The binder covers a mostly helical surface of a cytoplasmic protein from Bacillales, together with the loop at the end of the chain. Aromatic and aliphatic side chains lie here among charged ones, many of them lysines.

The target, which may be one domain of the protein: MFFSKKQKLRREYDEKLVGLIKGAKQDLDDIQHLEGIADDFELSTIAQKKIAESKYFYLFKEARIRKVLIK

The starting antibody Fv: VH: QVQLVESGGGVVQPGRSLRLSCAASGFTDDINPMHWVRQAPGKGLEWVALIFFGGSSKYYSDSVKGRFTISRDNSKNTLYLQLKSLRPDDTAVYYCVGPEGDTFSFAFDHWGQGTLVTVSS VL: DIQMTQSPSSLSASIGDRVTITCRASRHIDNDLNWYQHKPGRAPKLLIYEASNLHAGVPSRFSGSGSGTDFTFTISSLQPEDFATYYCQQDNDFRSAFGGGTKVDIK

Predicted starting complex, target first:
Amino acid sequence: MFFSKKQKLRREYDEKLVGLIKGAKQDLDDIQHLEGIADDFELSTIAQKKIAESKYFYLFKEARIRKVLIK
Amino acid sequence: QVQLVESGGGVVQPGRSLRLSCAASGFTDDINPMHWVRQAPGKGLEWVALIFFGGSSKYYSDSVKGRFTISRDNSKNTLYLQLKSLRPDDTAVYYCVGPEGDTFSFAFDHWGQGTLVTVSS
Amino acid sequence: DIQMTQSPSSLSASIGDRVTITCRASRHIDNDLNWYQHKPGRAPKLLIYEASNLHAGVPSRFSGSGSGTDFTFTISSLQPEDFATYYCQQDNDFRSAFGGGTKVDIK
């Protein structure tokens, strides 16, 4: 076994975090793509964009704090 | 290793348009965004815009929002900044900045050499 | 959004001097602050990230400290190659912002 149990758990957490960031990025790309098609947004779409931005950036900053490497 | 080369700067009259290009290489992922930063003569650095690798998620400073458009062509590894309705105070050296290839950061780690845009009558 | 107030705007110093530059954010930005050196005719260079971490290849005479709203950048013993303009930059938000810069001149 090349890795300790703690090292394997760390890797699994980091991989899950990167997966969540990619998912949040996709959600943000989807809402931004809709914005690019329409000239004006309704208030519900503006709120959805702000929620998606907050989710993505929160996860992004968590990866920064944990010093996760992008793979 | 990220390598960035800007082009497309020049002298233009107020109200005209210009498109800047940044040839970029060395990307390993699509998570970190690319940015444009500018410096007007005798002034400090100003962040201008960012675009995520997917091309749909874009953000602008208030000073350029509605006039500038950031975009990218992934098949050419090229970042663009379309400058419309140019004003004399848009005169600056424009830098493209690329992501650190393996960290989650908006620290501007890689810079091009810059391209000069002069807006004058 | 986040305003970055950097001081002083300029200073004069001699080789060997200790130089201190401050940056204040208009709201709490954790340690999401970076420092750059900029020389005329060249691209800016990242010196310090996350308030206090020295970027690779940067001499140890450069240091940073602070968190929250108040940040300090120090050159412990100024060298001839250190005459430049220095900027702080926050990356706590998508819309990044720079401080106004500090020009360090030869006295």
């Amino acid at each position: 076994m090349f890795f300790s149990k703690k090292q394997k758990l760390r890797r699994e957490y980091d991989e899950k975090l990167v997966g969540l960031i990619k998912g949040a990025k996709q959600d943000l790309d989807d809402i931004q793509h809709l914005e690019g098609i329409a000239d004006d947004f309704e208030l519900s779409t503006i709120a959805q964009k702000k929620i998606a931005e907050s989710k993505y950036f929160y996860l992004f900053k968590e990866a920064r704090i944990r010093k996760v490497l992008i793979k | 290793q990220v390598q960035l080369v800007e082009s497309g700067g020049g002298v233009v009259q107020p109200g005209r348009s210009l498109r800047l290009s940044c040839a970029a290489s060395g990307f390993t992922d699509d998570i970190n965004p690319m940015h444009w930063v500018r410096q007007a003569p005798g002034k400090g650095l100003e962040w201008v815009a960012l675009i995520f690798f997917g091309g749909s998620s874009k953000y602008y400073s208030d000073s350029v929002k509605g006039r500038f458009t950031i975009s990218r062509d992934n098949s050419k590894n090229t970042l663009y900044l379309q400058l419309k309705s140019l004003r004399p105070d848009d005169t600056a050296v424009y830098y493209c900045v690329g992501p650190e290839g393996d960290t989650f950061s908006f620290a501007f780690d890689h810079w091009g050499q810059g391209t000069l845009v002069t807006v004058s009558s | 959004d986040i305003q970055m107030t950097q001081s002083p705007s300029s200073l004069s110093a001699s080789i060997g001097d200790r130089v201190t530059i401050t940056c204040r954010a208009s709201r709490h930005i954790d340690n999401d602050l970076n420092w750059y050196q900029h020389k005329p005719g060249r691209a800016p260079k990242l010196l310090i990230y996350e308030a206090s971490n020295l970027h690779a290849g940067v001499p140890s005479r450069f240091s940073g400290s602070g968190s929250g709203t108040d940040f300090t950048f120090t050159i412990s013993s100024l060298q001839p190659e250190d005459f430049a303009t220095y900027y702080c930059q926050q990356d706590n938000d998508f819309r990044s912002a720079f401080g106004g810069g500090t020009k360090v001149d030869i006295k």

Everything said here about binding, structures and outcomes alike, is computed rather than measured. Binder residues are marked VH or VL, and unmarked residues are the target's. Numbering runs sequentially along each chain and follows no antibody scheme.

## Design 1: VL D91

VL D91→Y has no expected effect on affinity. The CDR-L3 aspartate makes a salt bridge and a backbone hydrogen bond with R64. The tyrosine variant cannot be placed reliably, so its contacts cannot explain the tie. The aspartate stays.

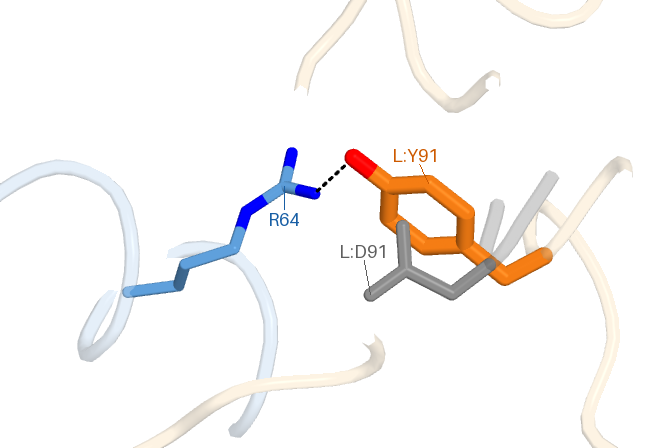
VL D91→Y beside R64, with the old side chain in gray, the new one in orange and the target in blue. Here and below, any dashes link polar atoms that lie close in one sampled model; some don't hold up in repeat predictions, and the text doesn't count them.

## Design 2: VL D93

It seems that VL D93→Q is inconsequential for predicted binding. Either side chain at this CDR-L3 position only grazes F57, probably leaving little to gain or lose. The replacement is dropped.

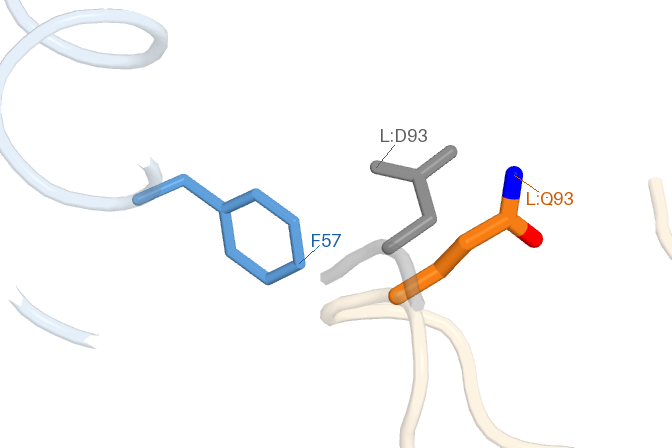
VL D93→Q near F57.

## Design 3: VH D102

What VH D102→N does is boost predicted binding. This CDR-H3 residue keeps its backbone-to-backbone hydrogen bond with I70, but the binder shifts. VH I31 gains packing against K25, VH P33 against F60 and VH F52 against F57, while VH D29 leaves I70 and VH Y59 leaves E53. The benefit may come from this closer fit to the target's aromatics. The asparagine is carried forward.

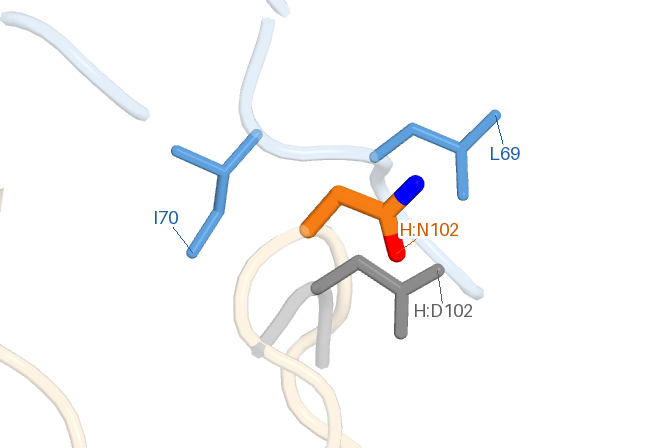
VH D102→N with L69 and I70.

## Design 4: VH D29, F52, G54 and N102

Judged against the best design so far, the predicted effect of VH D29→F, F52→I, G54→P and N102→E together is neutral. VH F29 lacks the aspartate's salt bridge to K22, and VH P54 lacks the glycine's backbone hydrogen bond to Q32. VH I52 holds Y56 but gives up F57 and F60, while VH E102 retains the backbone bond to I70.

The binder moves, and new contacts, VH T28 with I70 and VH S56 with Q32, may offset the losses. None of these replacements is kept.

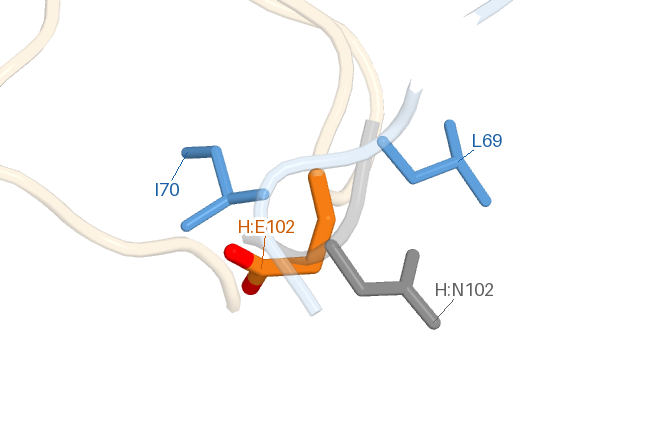
VH N102→E with L69 and I70.

## Design 5: VH F104

Predicted binding after VH F104→S is far weaker. The CDR-H3 phenylalanine nestles among V18, I21, F60, A63, R64, V68 and I70. A small, polar serine presumably leaves this largely hydrophobic pocket empty, and no dependable binding arrangement emerges. The phenylalanine stays.

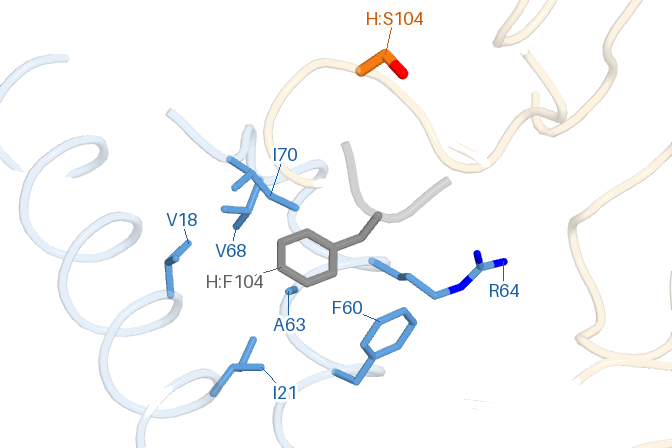
VH F104→S laid onto the earlier pose, among V18, I21, F60, A63, R64, V68 and I70.

## Design 6: VH D30

When VH D30→I is modeled, the stability of the complex is essentially unaffected. Both residues merely brush K25 from CDR-H1, so the isoleucine seems to find little to bury itself against. VH N32 loses its packing with F60, and VH Y59 with F57, at no evident cost. The replacement is not kept.

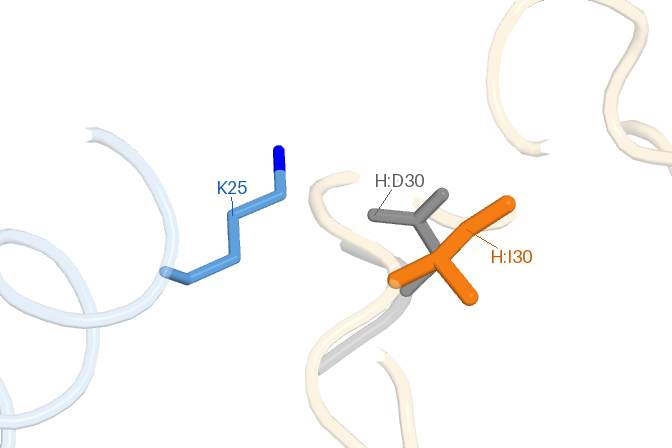
VH D30→I near K25.

## Design 7: VH D29, N32, N102 and F104

The expected effect of VH D29→E, N32→H, N102→Y and F104→I on affinity is severely detrimental. The original residues supply, respectively, a salt bridge to K22, packing against F60, the backbone bond to I70 and the ring in the pocket. The variant has no trustworthy placement. Isoleucine may fill the pocket poorly despite being hydrophobic, but its share of the loss cannot be separated from the others. The set is discarded.

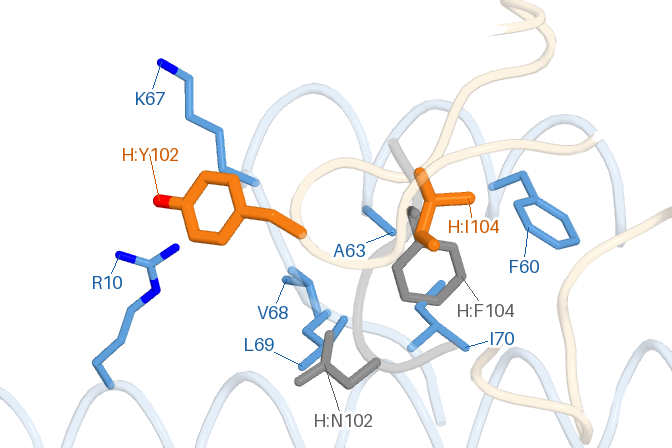
VH F104→I and N102→Y with target residues including F60, A63, V68 and I70.

## Design 8: VH F52

Placed in the best design so far, VH F52→E seems highly unfavorable to predicted binding. The CDR-H2 ring rests against Y56, F57 and F60, and with glutamate the binder's position becomes uncertain. The likely cause is trading aromatic packing for a charge that is costly to remove from water. The phenylalanine is retained.

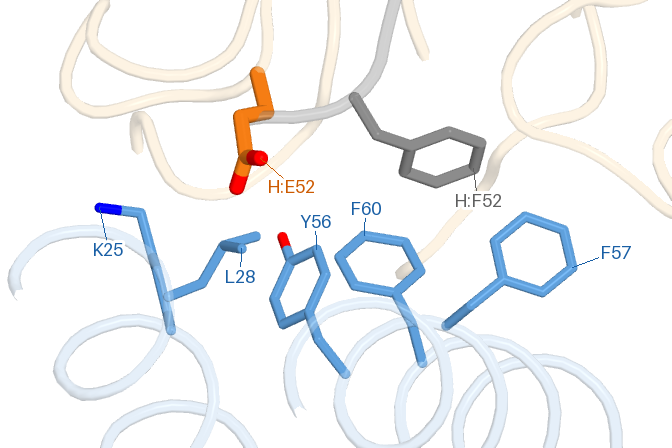
VH F52→E with K25, L28, Y56, F57 and F60.

## Design 9: VH D30

VH D30→Y boosts binding in the model. Tyrosine makes only glancing contact with K25, as aspartate does, so the contacts do not explain the gain. Losing the charge seems insufficient, since isoleucine here is neutral. The tyrosine is carried forward.

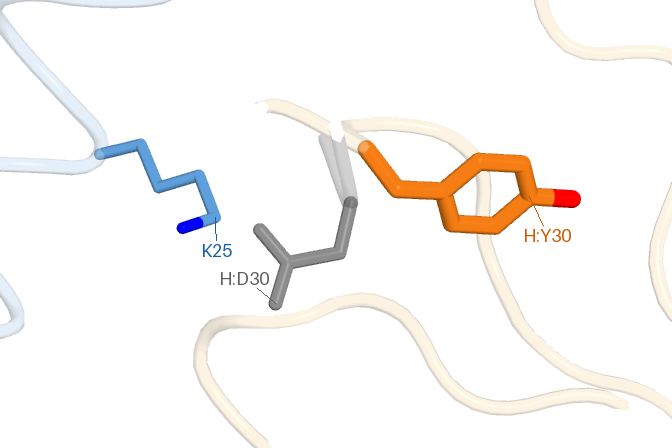
VH D30→Y near K25.

## Design 10: VH S57

The effect of VH S57→I on computed binding is an improvement. Serine at this CDR-H2 position lies against F57, whereas isoleucine reaches both F57 and E53. Its larger nonpolar surface probably covers this part of the helix better, although VH Y59 loses its own contact with F57. The isoleucine is kept.

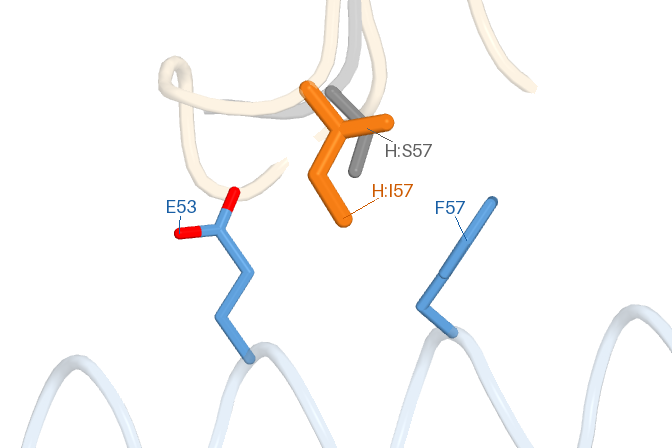
VH S57→I with E53 and F57.

## Design 11: VH Y30, N32 and S56, VL D91

After VH Y30→K, N32→D and S56→P with VL D91→E, binding is predicted to be much weaker. VH K30 skims K71 instead of K25, and VH D32 loses firm packing against F60. VH P56, with neither a hydroxyl nor a backbone NH, gives up the serine's hydrogen bonds to E53 and lies against D29. VL E91 exchanges a backbone hydrogen bond to R64 for a salt bridge.

The binder shifts, and VH I31 loses I21, K25 and Y56. This rearrangement may underlie the loss, though no single replacement can be blamed. All are dropped.

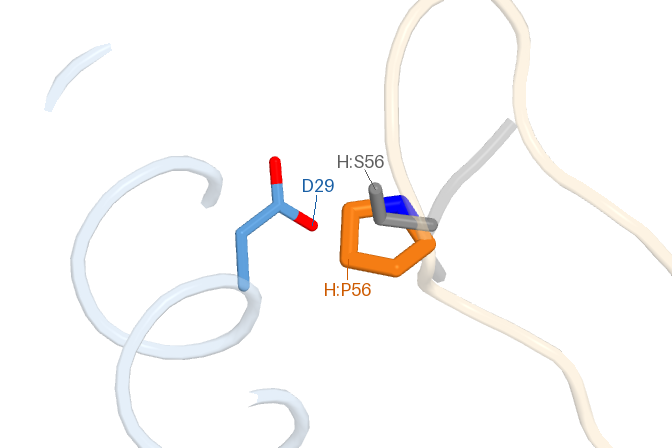
VH S56→P near target D29, with the old binder laid onto the new pose.

## Design 12: VH I31 and S56, VL E50 and D93

When VH I31→L and S56→Y are modeled with VL E50→Y and D93→G, the complex is stabilized. VH L31 keeps I21 and the backbone bond to Y56, and trades K25 and I70 for K22. VH Y56 loses the serine's side-chain bond to E53, keeps the backbone bond, and packs against K49 and K50. In CDR-L2, VL Y50 turns a faint contact with K67 into packing, while VL G93 gains a backbone hydrogen bond to R64.

VH G54 and I57 also gain backbone bonds to E53. Tyrosine rings suit the long hydrocarbon stems of lysines, which may help, but the credit belongs to the set. All are carried forward.

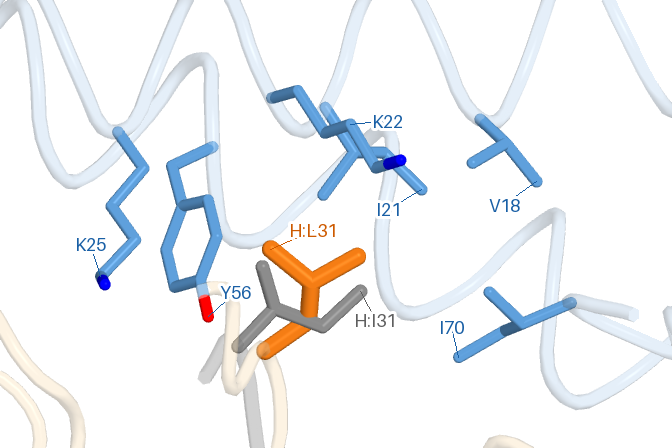
VH I31→L with V18, I21, K22, K25, Y56 and I70.

## Design 13: VH G101

No effect on affinity is expected from VH G101→A. Glycine and alanine both sit at the limit of contact with I70, so the added methyl in CDR-H3 apparently neither fills a gap nor clashes. The glycine stays.

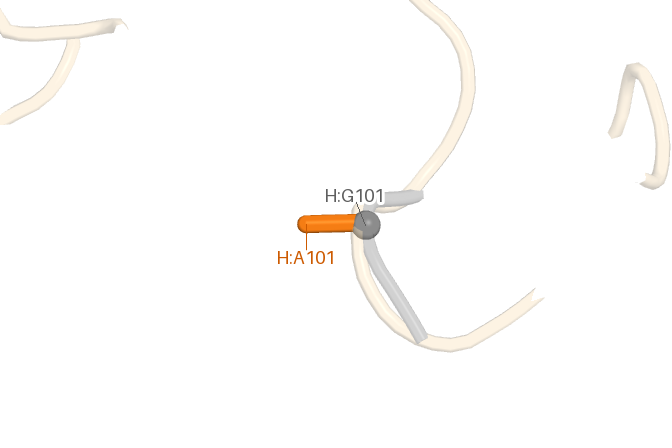
VH G101→A, with no target residue close enough to draw.

## Design 14: VH N32

On its own, VH N32→D appears inconsequential for predicted binding. The residue swaps packing against F60 for packing and a hydrogen bond with Y56. VH D29 gains a backbone bond to K25, while VH L31 loses I21, K22 and Y56. These changes within CDR-H1 plausibly cancel, and the asparagine is retained.

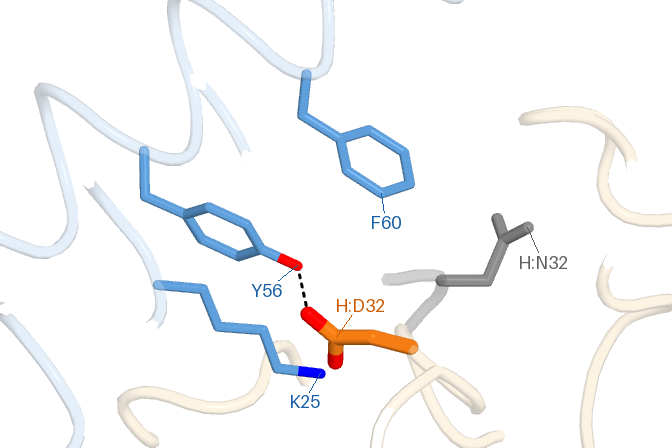
VH N32→D with K25, Y56 and F60.

## Design 15: VH F53, G54 and F104, VL N31

What VH F53→D, G54→Y and F104→E do, together with VL N31→E, is sharply reduce predicted binding. Beforehand, VH F53 lies against K25, L28 and D29, VH G54 bonds to E53, VH F104 fills the pocket, and VL N31 in CDR-L1 hydrogen-bonds to K67. Afterward, no reliable complex is found. A charge in the hydrophobic pocket is a likely contributor, given the result with serine, but it is not tested alone. None is kept.

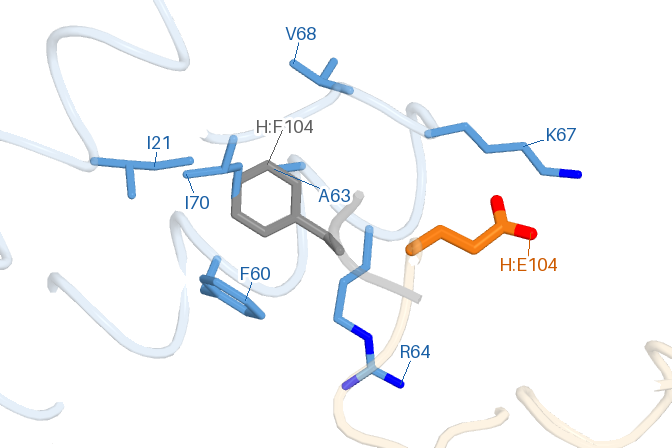
VH F104→E with I21, F60, A63, R64, K67, V68 and I70.

## Design 16: VH I57

Against the best design so far, the effect of VH I57→S is a large reduction in predicted binding. Isoleucine packs against E53 and F57 and makes a backbone bond to E53, while serine leaves the binder without a convincing placement. Earlier designs accommodate serine here, so the remodeled CDR-H2 may have come to depend on isoleucine. The isoleucine stays.

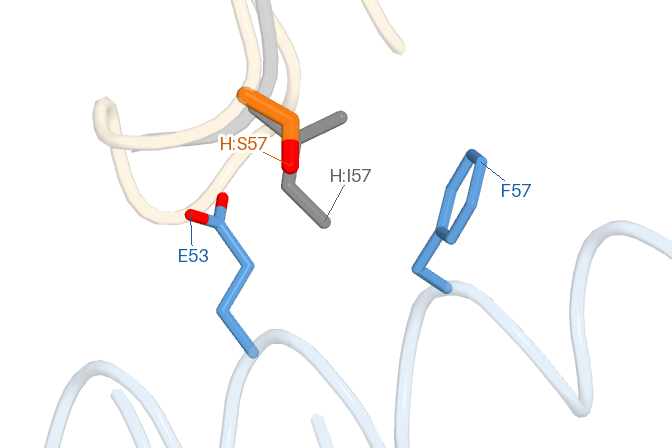
VH I57→S laid onto the earlier pose, with E53 and F57.

## The resulting design

Design 12 is the best overall and is predicted to bind far better than the start, with a confidently modeled interface. It carries VH D30→Y, I31→L, S56→Y, S57→I and D102→N, plus VL E50→Y and D93→G.

Its sequence: VH: QVQLVESGGGVVQPGRSLRLSCAASGFTDYLNPMHWVRQAPGKGLEWVALIFFGGYIKYYSDSVKGRFTISRDNSKNTLYLQLKSLRPDDTAVYYCVGPEGNTFSFAFDHWGQGTLVTVSS VL: DIQMTQSPSSLSASIGDRVTITCRASRHIDNDLNWYQHKPGRAPKLLIYYASNLHAGVPSRFSGSGSGTDFTFTISSLQPEDFATYYCQQDNGFRSAFGGGTKVDIK

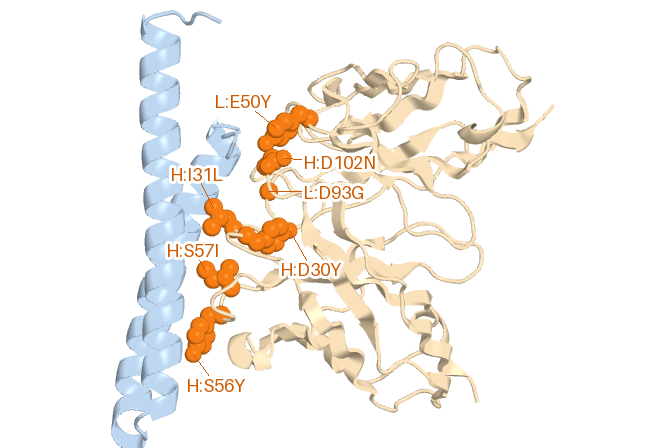
The final complex, with the target in pale blue, the binder in pale orange and side chains that differ from the start as orange spheres.

## What this target wants

The predictions favor a hydrophobic center: phenylalanine at VH 104 in the pocket between the helices and the terminal loop, phenylalanine at VH 52 against Y56, F57 and F60, and isoleucine at VH 57 against E53 and F57. Around it, they favor backbone hydrogen bonds from CDR-H2 to E53, from CDR-L3 to R64, and from VH 102 to I70, where asparagine does better than aspartate.

At the lysine-rich rim, tyrosine is favored at VH 30 for unclear reasons. Tyrosines at VH 56 and VL 50 are supported only as part of a set with VH L31 and VL G93.

The predictions argue against serine at VH 104 or VH 57 and against glutamate at VH 52. Isoleucine or glutamate at VH 104 and proline at VH 56 are also suspect, though each appears only alongside other replacements.